Researcher: How does the starting minibinder sit on its target, an acyl dehydratase from Actinomycetes?

Target: MGILSTEGATTLTVPHPSQAPALLGGTFTTPWFVVDDERTKDFEKASYHDEYPHAYEGEDGYGDGLVEGFHLLSLLDVLCNHSVWSEGPWIAWNYGLDNVRFVSVIRTTDPFRVHGHVREVIDRGDQGHLVVTDLRAEVRGRERPGFVATQRALWSTV

Starting design: GDFNTAIIDIDGNEVIIMPFKPEGMPNYYYIVFATVEDEDEVEEIAEKIAEYLSENFGADIEDVEIIDDEIDIEAKR

Structure prediction before any mutation:
Amino acid sequence: MGILSTEGATTLTVPHPSQAPALLGGTFTTPWFVVDDERTKDFEKASYHDEYPHAYEGEDGYGDGLVEGFHLLSLLDVLCNHSVWSEGPWIAWNYGLDNVRFVSVIRTTDPFRVHGHVREVIDRGDQGHLVVTDLRAEVRGRERPGFVATQRALWSTV
Amino acid sequence: GDFNTAIIDIDGNEVIIMPFKPEGMPNYYYIVFATVEDEDEVEEIAEKIAEYLSENFGADIEDVEIIDDEIDIEAKR
Repeated sequence: MGILSTEGATTLTVPHPSQAPALLGGTFTTPWFVVDDERTKDFEKASYHDEYPHAYEGEDGYGDGLVEGFHLLSLLDVLCNHSVWSEGPWIAWNYGLDNVRFVSVIRTTDPFRVHGHVREVIDRGDQGHLVVTDLRAEVRGRERPGFVATQRALWSTV
Repeated sequence: GDFNTAIIDIDGNEVIIMPFKPEGMPNYYYIVFATVEDEDEVEEIAEKIAEYLSENFGADIEDVEIIDDEIDIEAKR
């Protein structure tokens, strides 16, 4: 399934990665996204849960179409790279994550989108800029977010 | 603006406040967390966080979870 709707989506762009400081204070919103059942099974295989099953499988409400938290975090790369990016020669390295909390369950039937706010852009000299972005996953029709996180992306020109 | 993460200091402890306002919902929601250096102070720090949220955001506590030195708070306005 993937992208469900681009309604309300916004992006941040700069003409060259050396202009990353211009991102400071900027915001973006990803498209609405759905992780379908097929993708959760693919992640189960990729994470070896097909060989090492969860103890809670097949009983409570948590197992019915749940998207695993680390699966959701893996999507931040693709979601952010299509929402905040640079023209010109550019590499965004996944430097780290801070302050991750899984607040409410996102299921394969739940559309969600991620709101980003670039809180800090740290000059790293020859290595480029460390772009620090606070992220909040909105679940359609739900008051609580699905998750929150802070992403550290190292923007480099090489 | 109103959705910017706030990082504050309460008695030497870093407290992270992440505002959230979902489309079509009436309330501002706040995801708040801290790791307290002195575990014996954790409940006192949680109370000061609640006071800060009330005074600065007009937000009331929805949930408090304390595990060892970790505080997780949800609040809304």

Modeller: Every structure and binding effect here is predicted, not measured. The binder's second and third strands lay M18, F20, Y29, I31 and F33 across the target's strands and loops, where nonpolar V103, P145 and V148 lie among charged residues. Binder E23, D72, E74 and K76 form salt bridges with target R113, R101, R144 and E143, respectively.

Researcher: Taking the best design so far as the parent, what does Y29K do?

Modeller: This third-strand tyrosine rests against target E143 and R144. The mutation is predicted to be neutral, so the parent stays. Lysine only grazes E143, and binder K76 loses its salt bridge, at no evident cost.

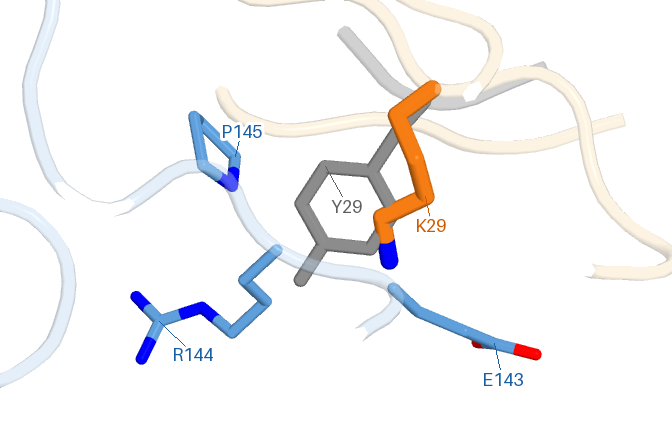
Y29K beside target E143, R144 and P145, with the old side chain gray, the new one orange and target residues blue. Only one of the repeated predictions is pictured each time, with dashes for its possible hydrogen bonds; the text follows the consensus of the predictions, so the two can differ.

Researcher: And T5H+F20T?

Modeller: Loop residue T5 hydrogen-bonds to target D134 and R136, while F20, on the second strand, covers target R136, E138 and P145. The pair is predicted to be deleterious. No reliable pose emerges, and neither mutation can be singled out.

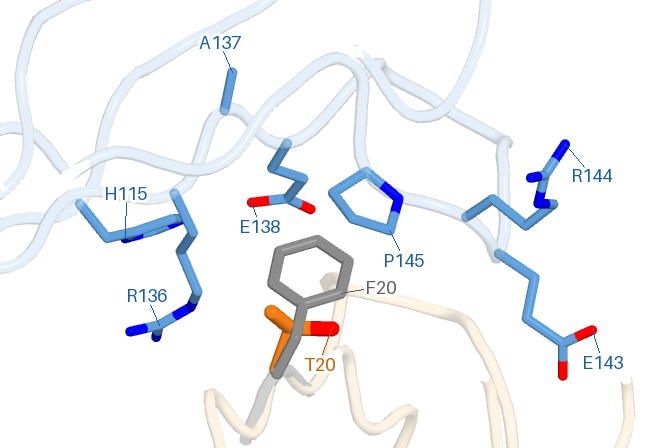
F20T near target R136, E138 and P145.

Researcher: N27P+Y29T changes that tyrosine along with a loop asparagine that hydrogen-bonds to target E143. What follows?

Modeller: This is predicted to be deleterious. Proline touches E143 without the bond, threonine hardly reaches it, and binder N4, M25 and I31 lose some packing. A looser fit is the likely cause.

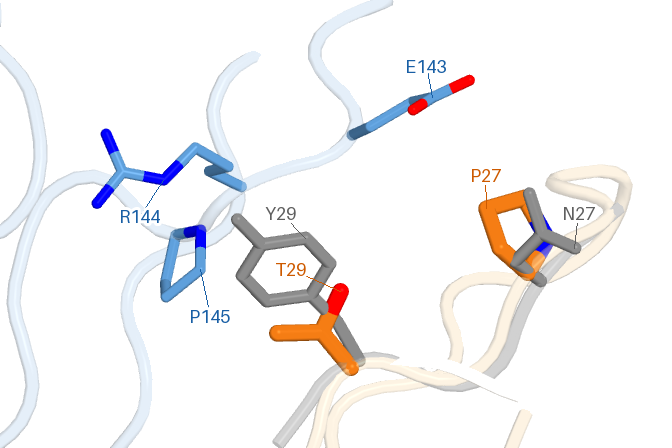
N27P+Y29T beside target E143, R144 and P145.

Researcher: What about F20N+Y29D, replacing the rings against target E138 and E143?

Modeller: Together they are predicted to be strongly deleterious, with no dependable pose. Lost packing and a new negative charge near E143 could both contribute.

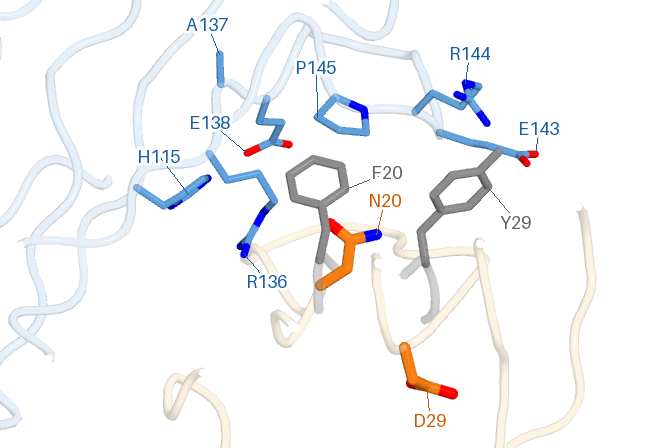
F20N+Y29D with target R136, E138, E143 and R144.

Researcher: And F20Q alone, removing the ring from target R136, E138 and P145?

Modeller: It is predicted to be neutral and is not kept. Glutamine still meets E138 and P145 and adds a hydrogen bond to target E143's backbone, perhaps offsetting lost packing against R136.

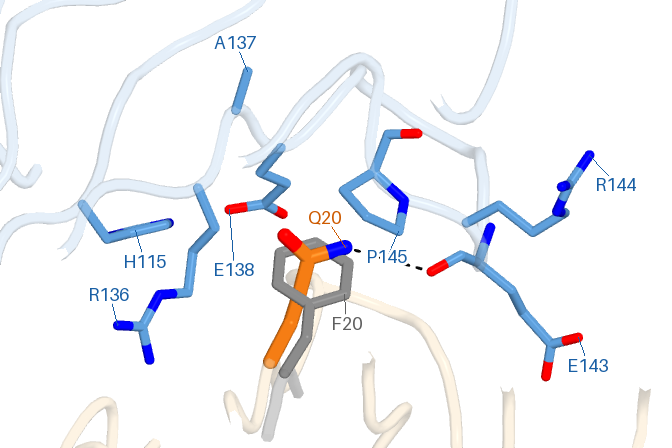
F20Q near target E138, E143 and P145.

Researcher: F3L alters a loop residue whose backbone bonds to target R136. Does the side chain matter?

Modeller: The mutation is predicted to be beneficial and enters the parent. The backbone bond is unchanged, so the contacts do not explain the gain.

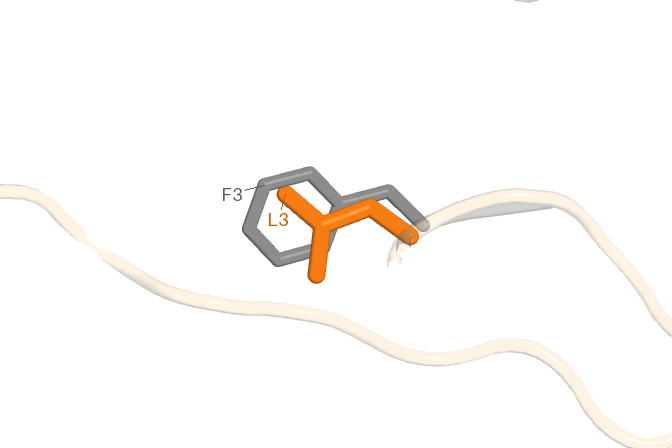
F3L, with no target residue close enough to draw.

Researcher: What does F20L do at the ring's site over target R136, E138 and P145?

Modeller: Leucine is predicted to be beneficial and is carried forward. It retains E138 and P145, while binder T5 gains a backbone hydrogen bond to target H117. A smaller hydrophobic group may let that loop settle closer.

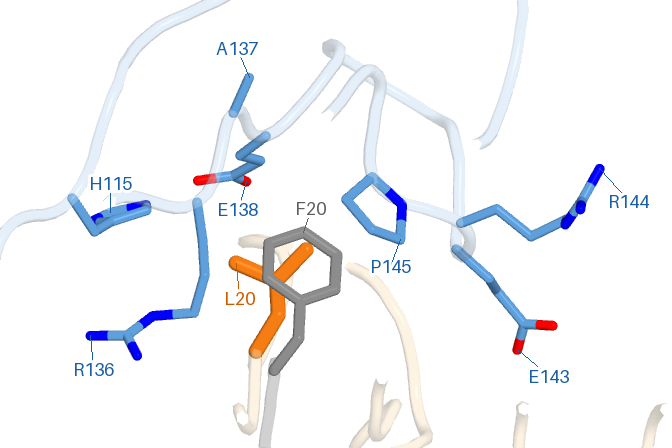
F20L beside target R136, E138 and P145.

Researcher: Y29 now lies against target E143, R144 and P145. How does Y29D fare alone?

Modeller: It is predicted to be strongly deleterious, leaving no trustworthy pose. Aspartate probably sacrifices the ring's packing while repelling E143.

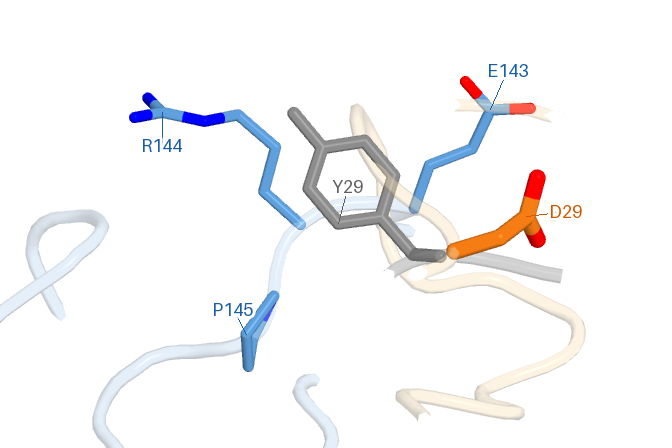
Y29D laid onto the parent's pose, near target E143, R144 and P145.

Researcher: And P19S+L20V, in the second strand?

Modeller: P19's backbone bonds to target R136, and L20 touches target E138 and P145. The combination is predicted to be strongly deleterious. Serine keeps the bond, but valine reaches only P145, and binder M18 leaves R136. Valine's shorter reach or the loss of proline's rigidity could be responsible.

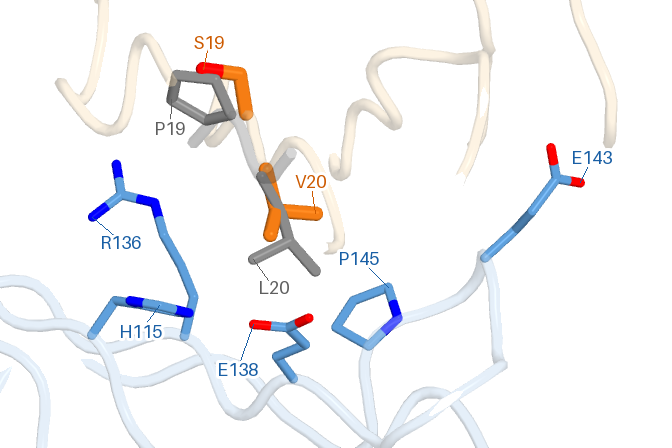
P19S+L20V near target R136, E138 and P145.

Researcher: What happens with T5L?

Modeller: Threonine hydrogen-bonds to target D134, R136 and, through its backbone, H117, and touches target R119. Leucine is predicted to be deleterious. It lies against R119 and D134 without those bonds, and binder I7 and M18 lose contacts. This polar patch seems to favor a hydroxyl.

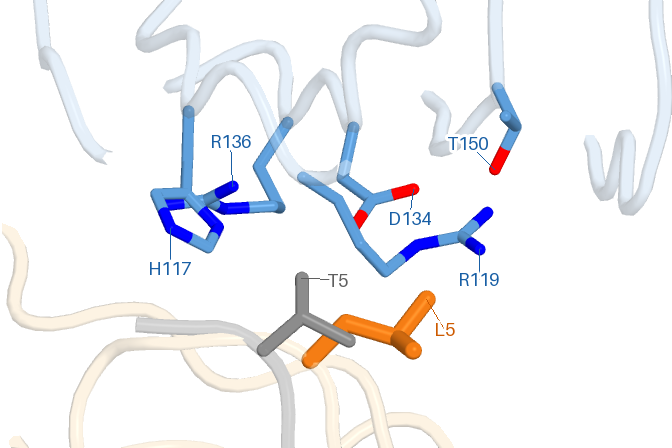
T5L among target H117, R119, D134 and R136.

Researcher: And T5S, within that same network?

Modeller: Serine is predicted to be beneficial and joins the parent. It keeps the backbone bond to target H117, and its hydroxyl bonds to H117 and D134, giving up R136. Binder I16 and F33 gain contacts with target N99 and V148, respectively. Dropping the methyl may ease the fit.

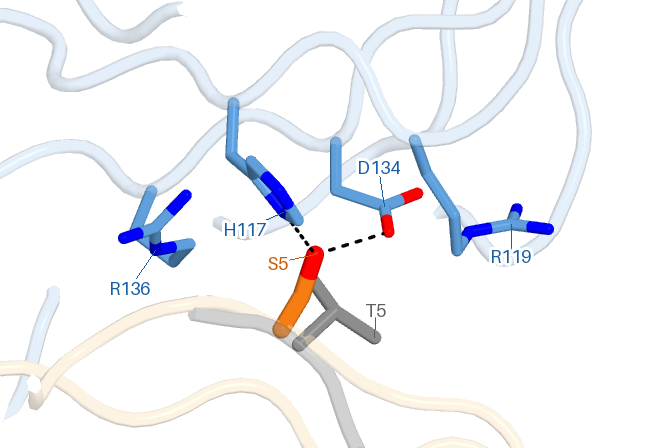
T5S among target H117, R119, D134 and R136.

Researcher: P22R replaces a loop proline lying against target E138 and E143. What is the effect?

Modeller: It is predicted to be strongly deleterious. Arginine touches both glutamates and target R142 but forms no salt bridge, and binder M25 loses target G141 and R142. Proline's shaping of the loop probably matters more than complementary charge.

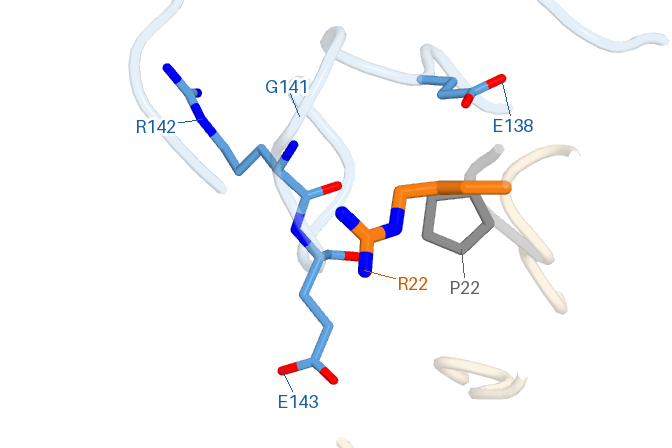
P22R beside target E138, R142 and E143.

Researcher: What about M18K, where the second strand meets target D134, R136 and V148?

Modeller: This mutation is predicted to be deleterious. Lysine keeps those contacts and hydrogen-bonds to target T150 and the backbones of N99 and A149, while binder E70 gains a salt bridge to target R101. However, binder I16 and F33 lose their recently gained contacts. That loss, or partly burying a charge, may outweigh the new bonds.

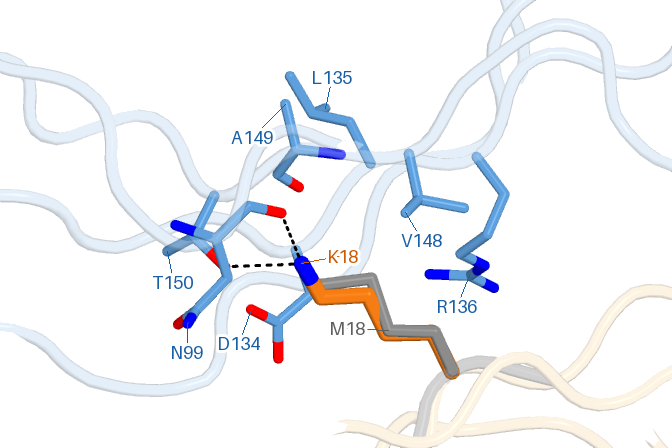
M18K near target N99, D134, V148, A149 and T150.

Researcher: How does Y29K fare in the present parent, with the ring against target E143, R144 and P145?

Modeller: Here it is predicted to be strongly deleterious, with no reliable pose. It was neutral in the starting design, so the intervening mutations may have made the fit more dependent on tyrosine.

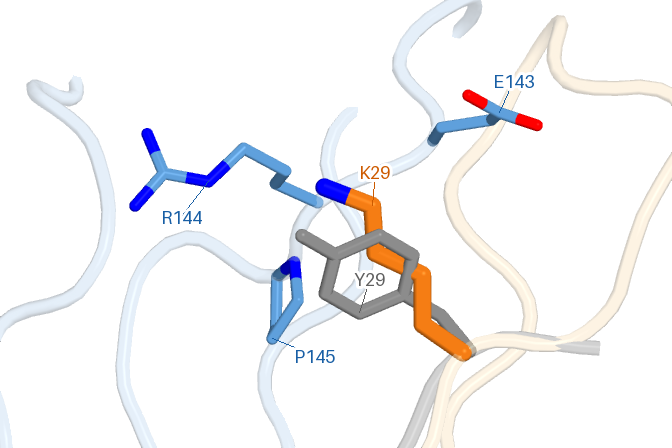
Y29K laid onto the parent's pose, beside target E143, R144 and P145.

Researcher: And M25F+E41K?

Modeller: Loop residue M25 touches target G141, R142 and E143, while E41, in the first helix, makes no lasting target contact. The pair is predicted to be beneficial, and both are kept. Phenylalanine covers the same residues, though binder N27 loses its bond to E143. A rigid ring might fit better, or the charge reversal might help; the trial cannot separate them.

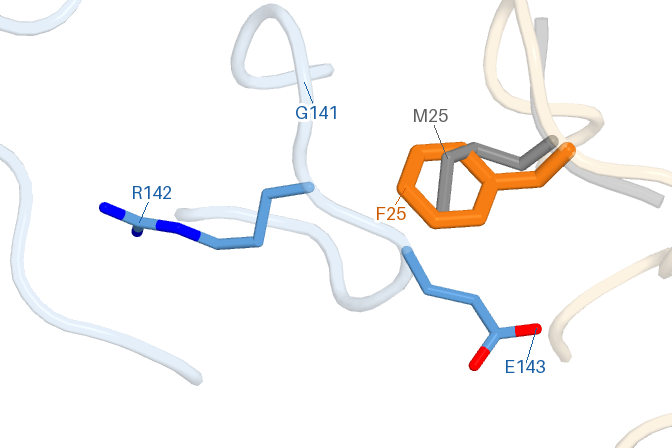
M25F against target G141, R142 and E143.

Researcher: S54K changes another residue in that helix without a steady target contact. Does it matter?

Modeller: It is predicted to be neutral and is not retained. Lysine also finds no stable partner on the target, which probably explains why.

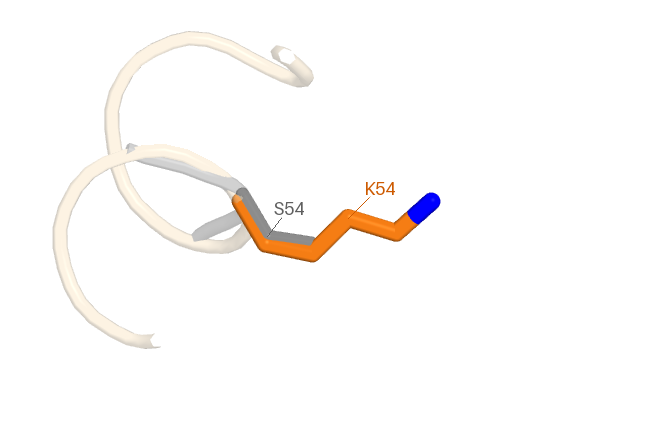
S54K, with no target residue near enough to draw.

Researcher: What does M18F do where methionine touches target D134, R136 and V148?

Modeller: The exchange is predicted to be neutral, so methionine stays. The ring keeps those contacts and adds target N99 and A149, suggesting room for bulk but no reward for it.

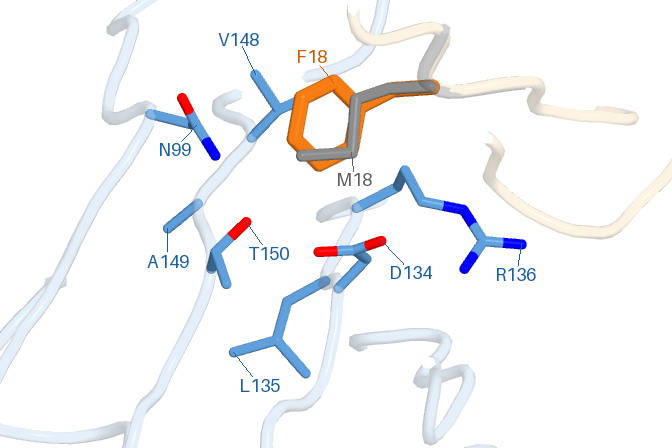
M18F among target N99, D134, R136, V148 and A149.

Researcher: Which design is best overall?

Modeller: The one carrying F3L+T5S+F20L+M25F+E41K, which is predicted to bind far better than the start and has a confidently modelled interface.

Final design: GDLNSAIIDIDGNEVIIMPLKPEGFPNYYYIVFATVEDEDKVEEIAEKIAEYLSENFGADIEDVEIIDDEIDIEAKR

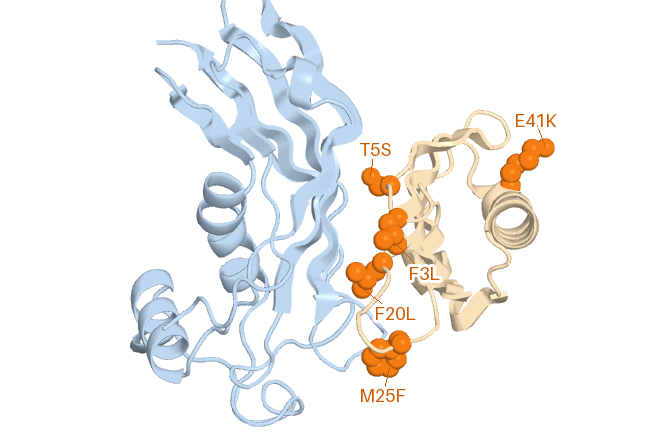
The final complex, with the target pale blue, the binder pale orange and side chains that differ from the start as orange spheres.

Researcher: What does this target want from a binder?

Modeller: The predictions favor uncharged packing across the target's strands and the loop from G141 to P145. On the binder, that means methionine or phenylalanine at 18, leucine at 20, proline at 22 and tyrosine at 29, supported by I31 and F33. Position 5 suits a small hydroxyl facing target H117 and D134. Leucine is favored at 3 for unclear reasons, and phenylalanine at 25 has support only alongside K41. Backbone bonds from binder positions 3 and 19 to target R136, and salt bridges from binder E23, D72, E74 and K76, round out the modelled interface.

The predictions disfavor charge at binder position 29, lysine at 18, arginine at 22 and leucine at 5. Short side chains at 20 also deserve caution, though they appear only in paired mutations.